Engineer: The surface this nanobody covers is a patch of helices and loops on a Vibrio DUF2799 domain-containing protein.

The target is: MKNIEIKWTKKAAVICCVLALTACANTSEDYAKAGDWTSVGYSDGVKGKPHRTAGDFKGYDTVNVNDYAQGYLKGVKEYCNPNHAYQIGLSGNYYEGVCEGTPDSQKFRMEWQRGWSDSQLNK

The starting binder is: QVQLVESGGGLVQAGGSLRLSCAASGYTSSILIMGWFRQAPGKEREGVAAMYISGDMPLYADSVKGRFTISRDKGKNTVYLQMDSLKPEDTATYYCAARLSGSSSGGEMQWGQGTQVTVSS

Predicted starting complex, target first:
Amino acid sequence: MKNIEIKWTKKAAVICCVLALTACANTSEDYAKAGDWTSVGYSDGVKGKPHRTAGDFKGYDTVNVNDYAQGYLKGVKEYCNPNHAYQIGLSGNYYEGVCEGTPDSQKFRMEWQRGWSDSQLNK
Amino acid sequence: QVQLVESGGGLVQAGGSLRLSCAASGYTSSILIMGWFRQAPGKEREGVAAMYISGDMPLYADSVKGRFTISRDKGKNTVYLQMDSLKPEDTATYYCAARLSGSSSGGEMQWGQGTQVTVSS
């Protein structure tokens, strides 16, 4: 009885601390300030944002463009899954065209358009 | 600012092979993806294969997986499409395409002139 209560209390405290720590470091701006350009790239790509250009990096002292590009590739590969496109459109998230040039780009665009159209009907 | 030139098209028997090349010139550092689309008469243009230039990661349409291989010559701005086990339904004009960075819409495309591939039964 007493040992079980102690175990649960310690586990609950550990879970709470982990959740609080993860809530504090999750924006693209925070990664950029920390110099973690792989995470900046991933954040942009997974959200379907356009690949940044030289002008988009103004205001930063040091930019690792190769780390950004590698992170972006990983993120955009996840975003461009056609099976996600309907839900992206249904949620009212605009398609910026970042999947164009891939073989499944037409399927992605058609499914996104279907979700987008349905989002307008449900309003 | 980017020019794409295809080559390697032609006439081939069903079951045969062809190799397409696409050479890029101009401001090639802006290229994010290079690949191939095709269009048969009376049909919509469709994606065939593409490569993310960063990381040399290939992507394929389901209809060509296992038969077509996209590759890149390291140190060159040239992509190749090896087409094996060709079928009459692969007959189309094949276009090289590149997606460029710096577009306000995030998806500026550059197209080649096209090369004809004809597969006879």
């Amino acid at each position: 009885m007493k040992n079980i209560e102690i175990k649960w209390t310690k586990k609950a405290a550990v879970i709470c601390c982990v959740l609080a720590l993860t809530a504090c470091a999750n924006t693209s701006e925070d990664y950029a300030k920390a110099g973690d350009w792989t995470s900046v790239g991933y954040s942009d790509g997974v959200k379907g944002k356009p690949h940044r250009t030289a002008g988009d990096f103004k205001g930063y002292d040091t930019v690792n463009v190769n780390d950004y590009a590698q992170g972006y590739l990983k993120g955009v590969k996840e975003y461009c899954n056609p099976n996600h496109a309907y839900q992206i459109g249904l949620s009212g998230n605009y398609y910026e065209g970042v999947c164009e040039g891939t073989p499944d780009s037409q399927k992605f665009r058609m499914e996104w358009q279907r979700g987008w159209s349905d989002s307008q009907l449900n309003k | 600012q980017v020019q794409l030139v295809e080559s390697g098209g032609g006439l081939v028997q069903a079951g045969g092979s062809l190799r397409l090349s696409c050479a890029a010139s101009g401001y090639t550092s802006s290229i994010l993806i290079m690949g191939w689309f095709r269009q048969a008469p009376g049909k919509e243009r469709e994606g065939v294969a593409a490569m993310y230039i960063s990381g040399d990661m290939p992507l394929y349409a389901d209809s060509v997986k296992g038969r077509f291989t996209i590759s890149r010559d390291k140190g060159k701005n040239t992509v190749y499409l090896q087409m094996d086990s060709l079928k009459p339904e692969d007959t189309a004009t094949y276009y090289c395409a590149a997606r460029l960075s710096g577009s306000s819409s995030g998806g500026e495309m550059q197209w080649g002139q096209g090369t004809q591939v004809t597969v006879s039964s």

Analyst: Every structure and every shift in binding here is computed, not measured. Numbering runs sequentially along each chain, without an antibody scheme. Each mutant is compared with the incumbent, the best design so far.

Engineer: My colleague thinks p.Met109Leu, in CDR3, binds more poorly than the start. Is that true?

Analyst: Yes, far more poorly, by prediction. Binder Met109 rests against target Glu100 and Gly101, and with leucine no reliable pose emerges. That loop may need methionine's longer, flexible chain.

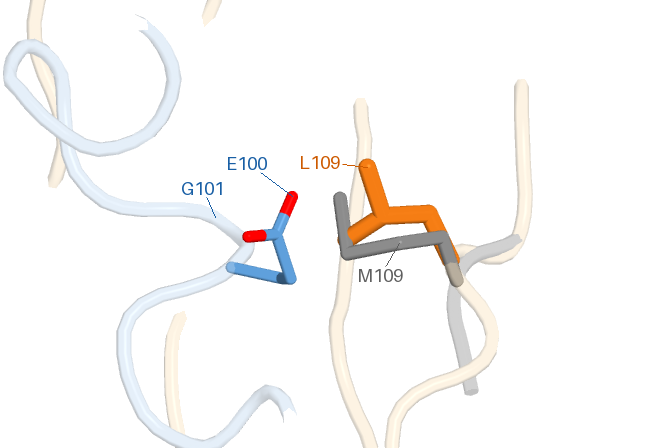
The p.Met109Leu mutant is overlaid on the earlier pose, with the old side chain gray, the new one orange, and target Glu100 and Gly101 blue. Only one of the repeated predictions is pictured each time, with dashes for its possible hydrogen bonds; a bond that most other predictions lack is treated as absent in the text.

Engineer: Does p.Ser101Lys, also in CDR3, weaken the interaction?

Analyst: Yes, it is predicted to weaken it greatly. Binder Ser101 has no stable target contact, yet the lysine mutant cannot be placed with confidence. The contacts don't explain this.

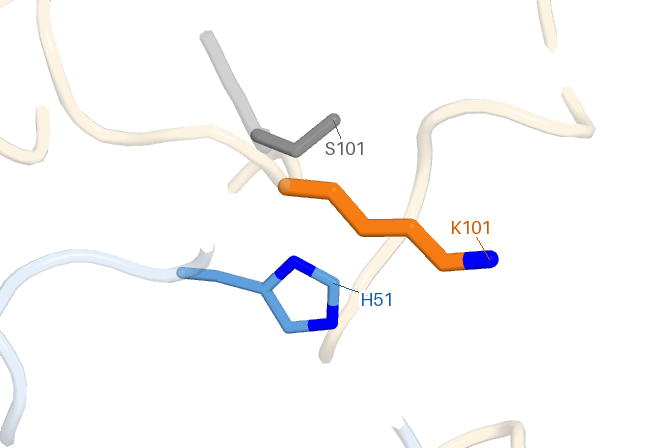
The p.Ser101Lys mutant is overlaid on the earlier pose near target His51.

Engineer: Tag p.Arg99Lys, in CDR3: better, worse or tie?

Analyst: Worse, as modelled. Binder Arg99 hydrogen-bonds to the backbone of target Val98 and lies against Val98 and Glu100. Lysine keeps the charge but leaves the pose uncertain, suggesting that arginine's reach and flat, hydrogen-bonding tip matter.

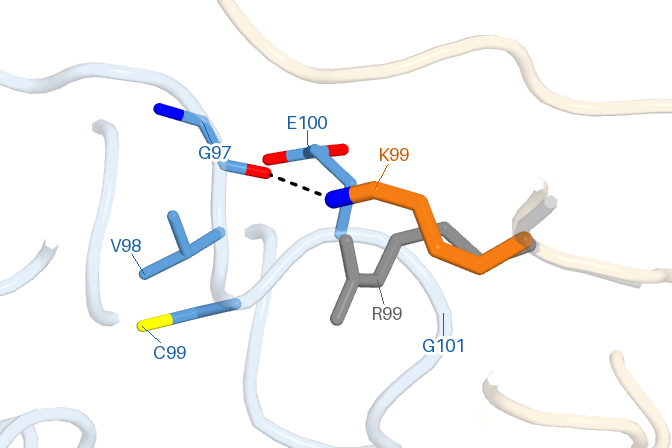
Here p.Arg99Lys appears with target Gly97 through Gly101.

Engineer: What would you expect from p.Gly55Met, in CDR2?

Analyst: Expect stronger binding, probably. Glycine only grazes target Gln70 and Leu73, whereas methionine settles against Leu73 and Lys74, plausibly covering nonpolar surface on that helix. Binder Tyr52 trades target Val76 for Lys77, and binder Ser101 gains target His51. This becomes the incumbent.

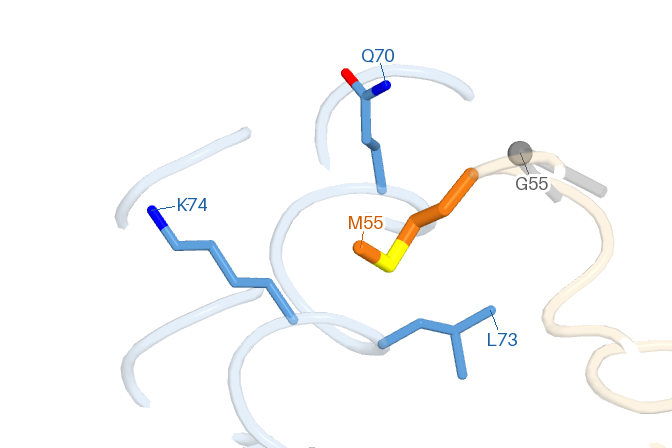
Here p.Gly55Met appears with target Gln70, Leu73 and Lys74.

Engineer: My colleague suspects that combining p.Ile33Leu, p.Leu59Arg, p.Ser101Thr and p.Ser104Tyr hurts binding. Do you agree?

Analyst: Yes, predicted binding falls sharply. In the incumbent, Ile33 meets target Gly101, Leu59 meets target Thr102 and Pro103, Ser101 meets target His51, and Ser104 skims target Pro50 and Glu96. The mutant has no dependable pose, and no single replacement can be blamed.

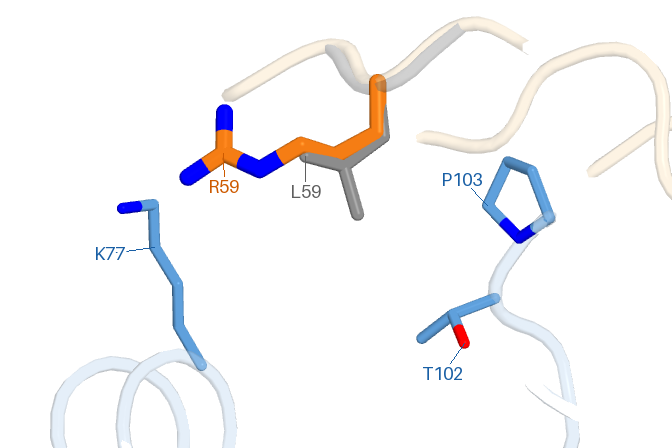
The p.Leu59Arg replacement is overlaid on the earlier pose with target Lys77, Thr102 and Pro103.

Engineer: Does p.Leu32Ile with p.Ser104Asp loosen the interaction?

Analyst: Yes, the modelled interaction weakens. In CDR1, Leu32 touches target His51 and Leu73, while isoleucine holds neither. Aspartate loses serine's faint contacts. Binder Met57 gains target Leu73, but binder Ala50 and Tyr52 lose packing, so the pair may shift the whole fit.

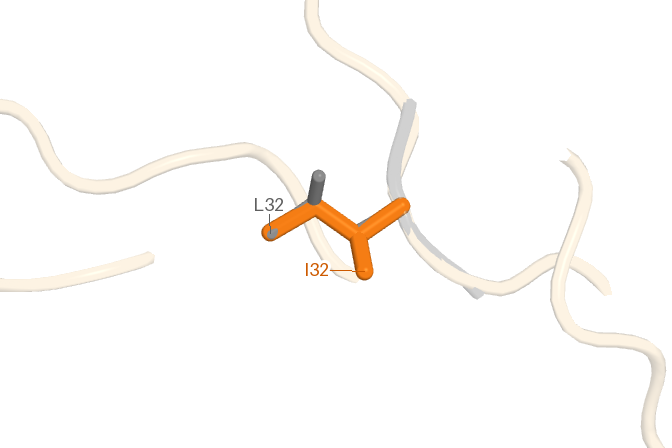
The p.Leu32Ile replacement is shown with the old binder overlaid on the new pose.

Engineer: Better, worse or tie for p.Ile33Trp, p.Tyr52Phe, p.Met55Asp and p.Ser101Arg together?

Analyst: Far worse, by prediction, with no trustworthy pose. All four original residues touch the target, with binder Tyr52 and Met55 sharing target Leu73. Aspartate may suit that nonpolar spot poorly, and tryptophan may crowd target Gly101, but neither effect is isolated.

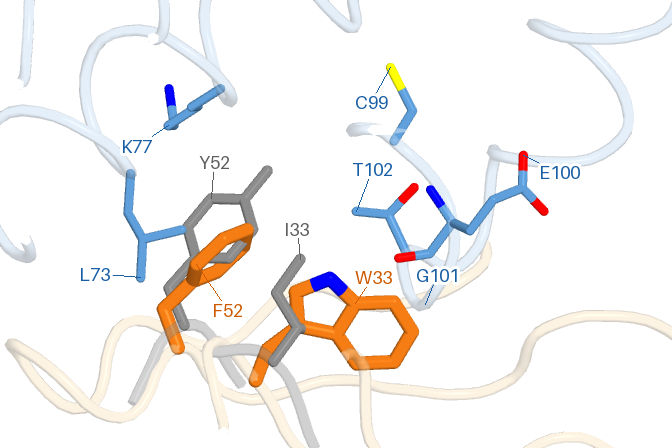
The p.Tyr52Phe and p.Ile33Trp replacements are overlaid on the earlier pose with target Leu73, Lys77, Gly101 and Thr102.

Engineer: What should I expect from p.Ser54Arg, in CDR2?

Analyst: Expect weaker binding, likely. Binder Ser54 hydrogen-bonds to the backbone of target Ala69. Arginine instead bonds to target Asn66 and leans on Ala69 and Leu73. Despite those contacts, a small residue may fit better so close to the helix.

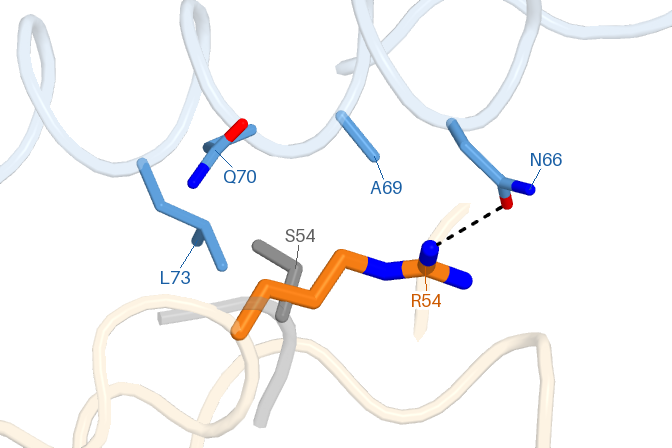
Here p.Ser54Arg appears with target Asn66, Ala69, Gln70 and Leu73.

Engineer: Is my colleague right that p.Met109Thr binds more poorly than the incumbent?

Analyst: Yes, the predicted loss is large. Methionine's packing against target Glu100 and Gly101 gives way to an uncertain pose. Like leucine, threonine is shorter and branched, which again suggests that reach matters.

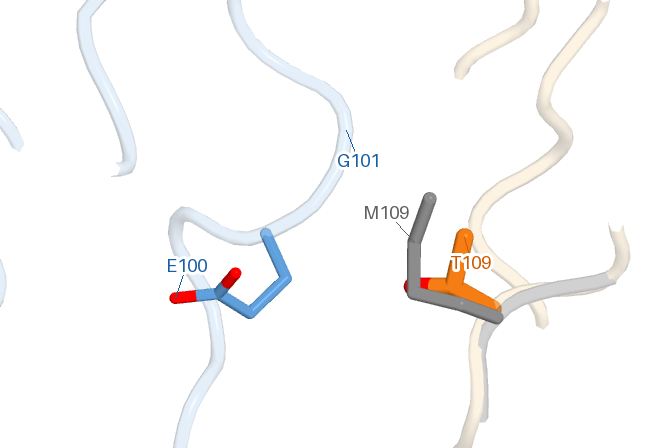
Here p.Met109Thr appears with target Glu100 and Gly101.

Engineer: Does p.Gly102Ser, in CDR3, weaken the interaction?

Analyst: No, it is predicted to tighten, and this becomes the incumbent. Glycine brushes target His51 and Thr53, and serine adds only a light touch on Pro50. Elsewhere, binder Ser54 gains a backbone hydrogen bond to target Gln70. The benefit may be indirect, perhaps through a less flexible loop.

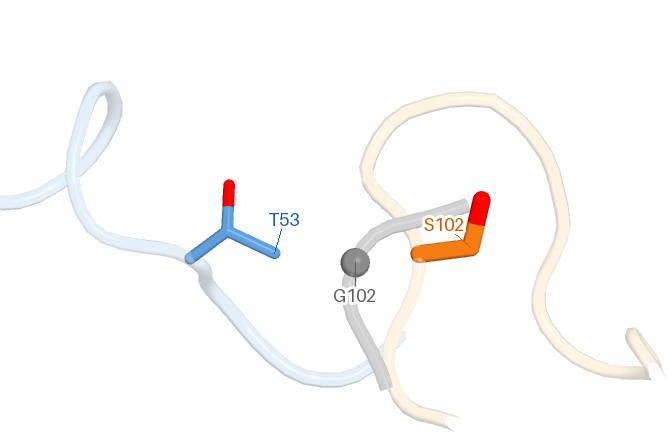
Here p.Gly102Ser appears with target Thr53.

Engineer: How would you tag p.Ile33Leu with p.Gly107Ser?

Analyst: Much worse, as computed. Binder Leu33 keeps target Gly101 and adds Thr102. Binder position 107 exchanges a backbone hydrogen bond with target Glu96 for packing on Gly97. Binder Tyr52 also loses target Lys77 and Thr102, and binder Ser54 loses its bond to target Ala69. Together the replacements seem to unseat CDR2.

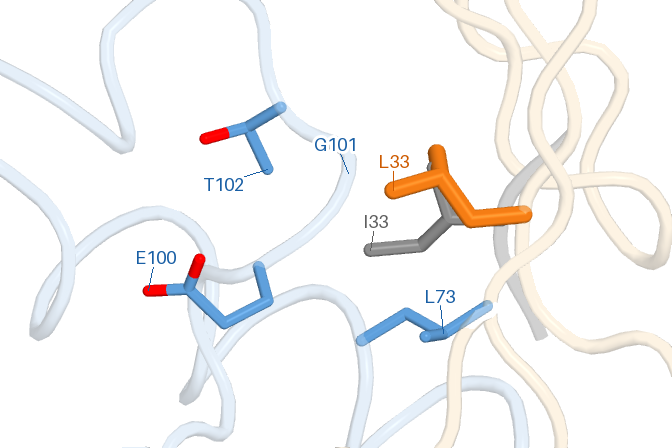
Here p.Ile33Leu appears with target Leu73, Glu100, Gly101 and Thr102.

Engineer: What would you expect from p.Ile33Met, p.Arg99Tyr, p.Ser101Arg and p.Gly106Asp?

Analyst: Expect far weaker binding, likely. The original residues contact target Gly101, Val98 and Glu100, His51, and the Glu96 backbone, respectively, and the mutant finds no convincing placement. Losing binder Arg99 may contribute, given the lysine result, but the causes aren't separable.

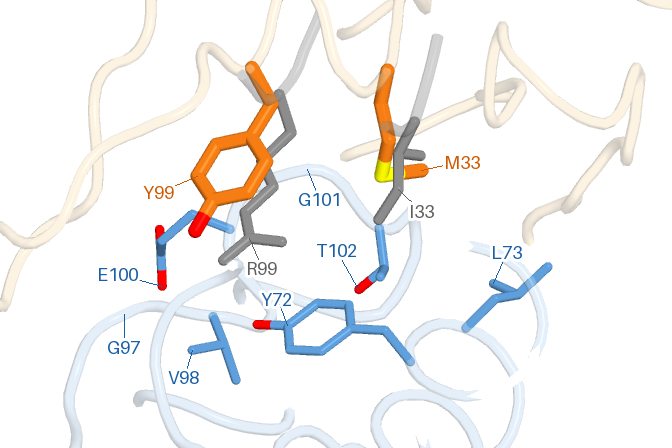
Here p.Arg99Tyr and p.Ile33Met appear with target Tyr72, Val98, Glu100 and Gly101.

Engineer: My colleague expects poorer binding from p.Tyr52Thr, p.Ser54Leu, p.Met55Val and p.Ser103Val. Your opinion?

Analyst: The prediction agrees, by a wide margin, and gives no reliable pose. Binder Ser103 only skims target Thr53, but the other three line the target helix from Ala69 to Lys77. Shortening two side chains while enlarging the one between them may spoil that fit.

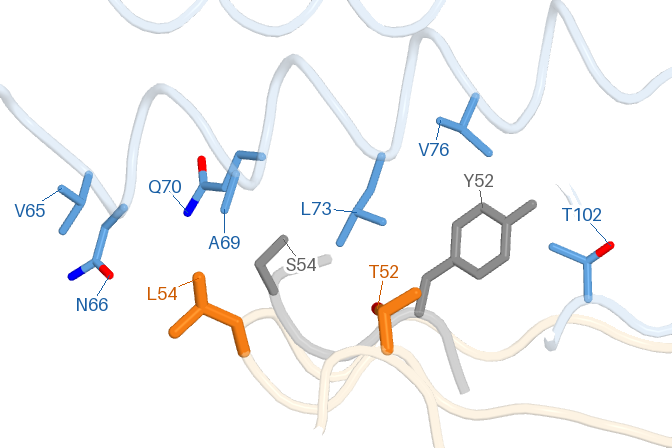
Here p.Ser54Leu and p.Tyr52Thr appear with target Ala69, Gln70, Leu73 and Thr102.

Engineer: Does p.Ser54Ala with p.Gly107Ala weaken the interaction?

Analyst: No, the modelled interaction tightens, and both carry forward. Binder Ala54 stays against target Ala69 and Gln70 without serine's hydrogen bonds. Binder Ala107 gives up the bond to target Glu96 and rests on Gly97 and Glu100. Compact packing apparently compensates, though neither alanine can take sole credit.

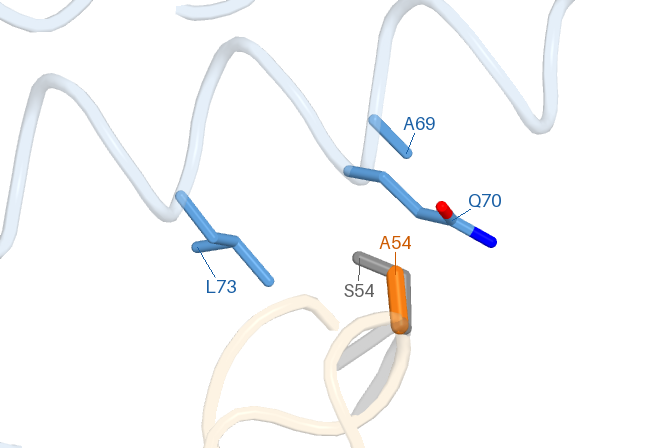
Here p.Ser54Ala appears with target Ala69, Gln70 and Leu73.

Engineer: Tag the combination of p.Met57Asp, p.Leu59Ile, p.Ser101Lys and p.Ala107Gly.

Analyst: Better, by prediction, so it becomes the incumbent. In CDR2, Asp57 turns methionine's packing on target Lys77 into a salt bridge, and Ile59 keeps target Pro103. Binder Gly107 regains its backbone bond with target Glu96. Binder Lys101 keeps target His51, so its earlier cost seems to depend on context. The charge pair is a plausible contributor, but it isn't isolated.

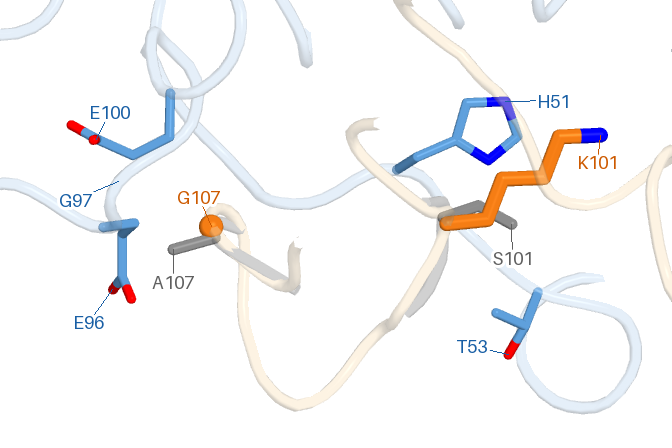
Here p.Ala107Gly and p.Ser101Lys appear with target His51, Thr53, Glu96, Gly97 and Glu100.

Engineer: What would you expect from p.Lys101Ser with p.Ser103Thr?

Analyst: Expect roughly unchanged binding, so the incumbent stays. Serine touches target His51 as lysine does, suggesting that the charge is dispensable. Binder position 103 loses only glancing contacts, while binder Ile33 regains target Gly101.

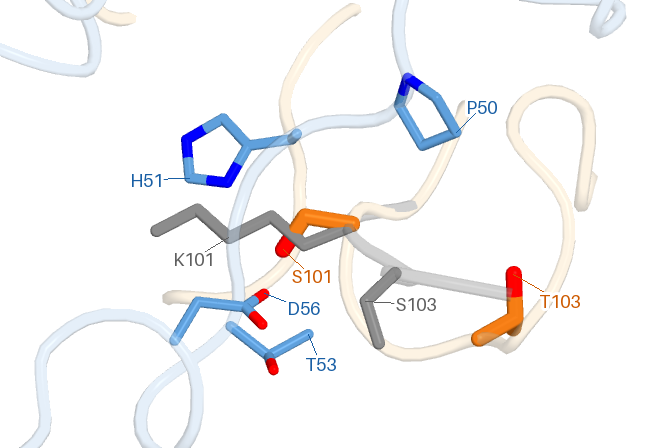
Here p.Lys101Ser and p.Ser103Thr appear with target Pro50, His51, Thr53 and Asp56.

Engineer: Is it true, as my colleague thinks, that p.Gly106Pro in CDR3 binds more poorly?

Analyst: No, predicted binding is comparable, and the incumbent stays. Proline cannot donate a backbone hydrogen bond, and glycine's bond with target Glu96 gives way to packing on Pro50 and Glu96. Binder Ile33 gains target Gly101, while binder Arg99 loses a bond to target Tyr72. These changes may cancel.

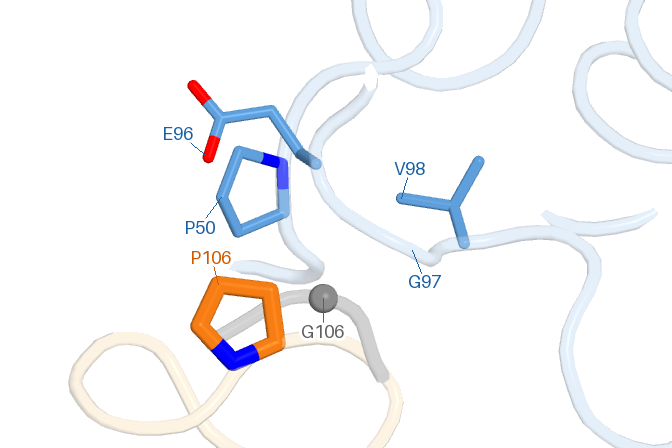
Here p.Gly106Pro appears with target Pro50, Glu96, Gly97 and Val98.

Engineer: Which design comes out best overall?

Analyst: The one carrying p.Ser54Ala, p.Gly55Met, p.Met57Asp, p.Leu59Ile, p.Ser101Lys and p.Gly102Ser. It is predicted to bind far better than the start, with a confidently modelled interface.

Its sequence is: QVQLVESGGGLVQAGGSLRLSCAASGYTSSILIMGWFRQAPGKEREGVAAMYIAMDDPIYADSVKGRFTISRDKGKNTVYLQMDSLKPEDTATYYCAARLKSSSSGGEMQWGQGTQVTVSS

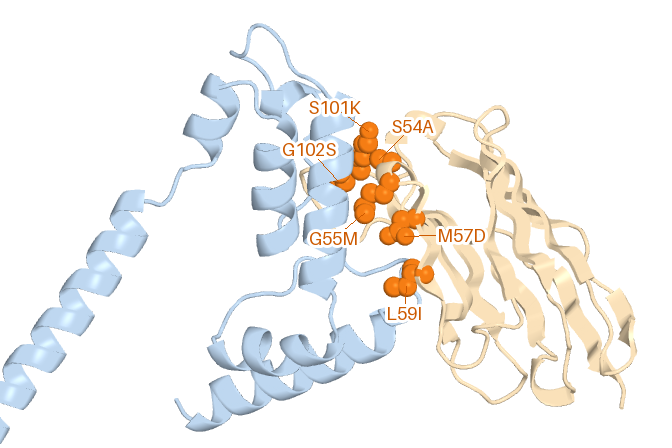
The final complex shows the target in pale blue and the binder in pale orange, with side chains that differ from the start as orange spheres.

Engineer: So what does this target want from a binder?

Analyst: Along the target helix, the predictions favor a small residue at binder position 54 and methionine at 55, against target Leu73 and Lys74. The favored design also sets Leu32 and Tyr52 against target Leu73, Asp57 opposite target Lys77, and Ile59 on target Pro103, although those positions change only in combinations.

Along the target loop from Glu96 to Gly101, they favor the long side chains of binder Arg99 and Met109. Binder Gly106 and Gly107 supply backbone hydrogen bonds, though packing can apparently substitute. At the edge, serine is preferred to glycine at binder position 102.

They argue against lysine at binder position 99, shorter branched residues at 109 and arginine at 54. Binder Ile33 is safest left alone, since every mutant replacing it fares far worse in prediction, though always alongside other replacements.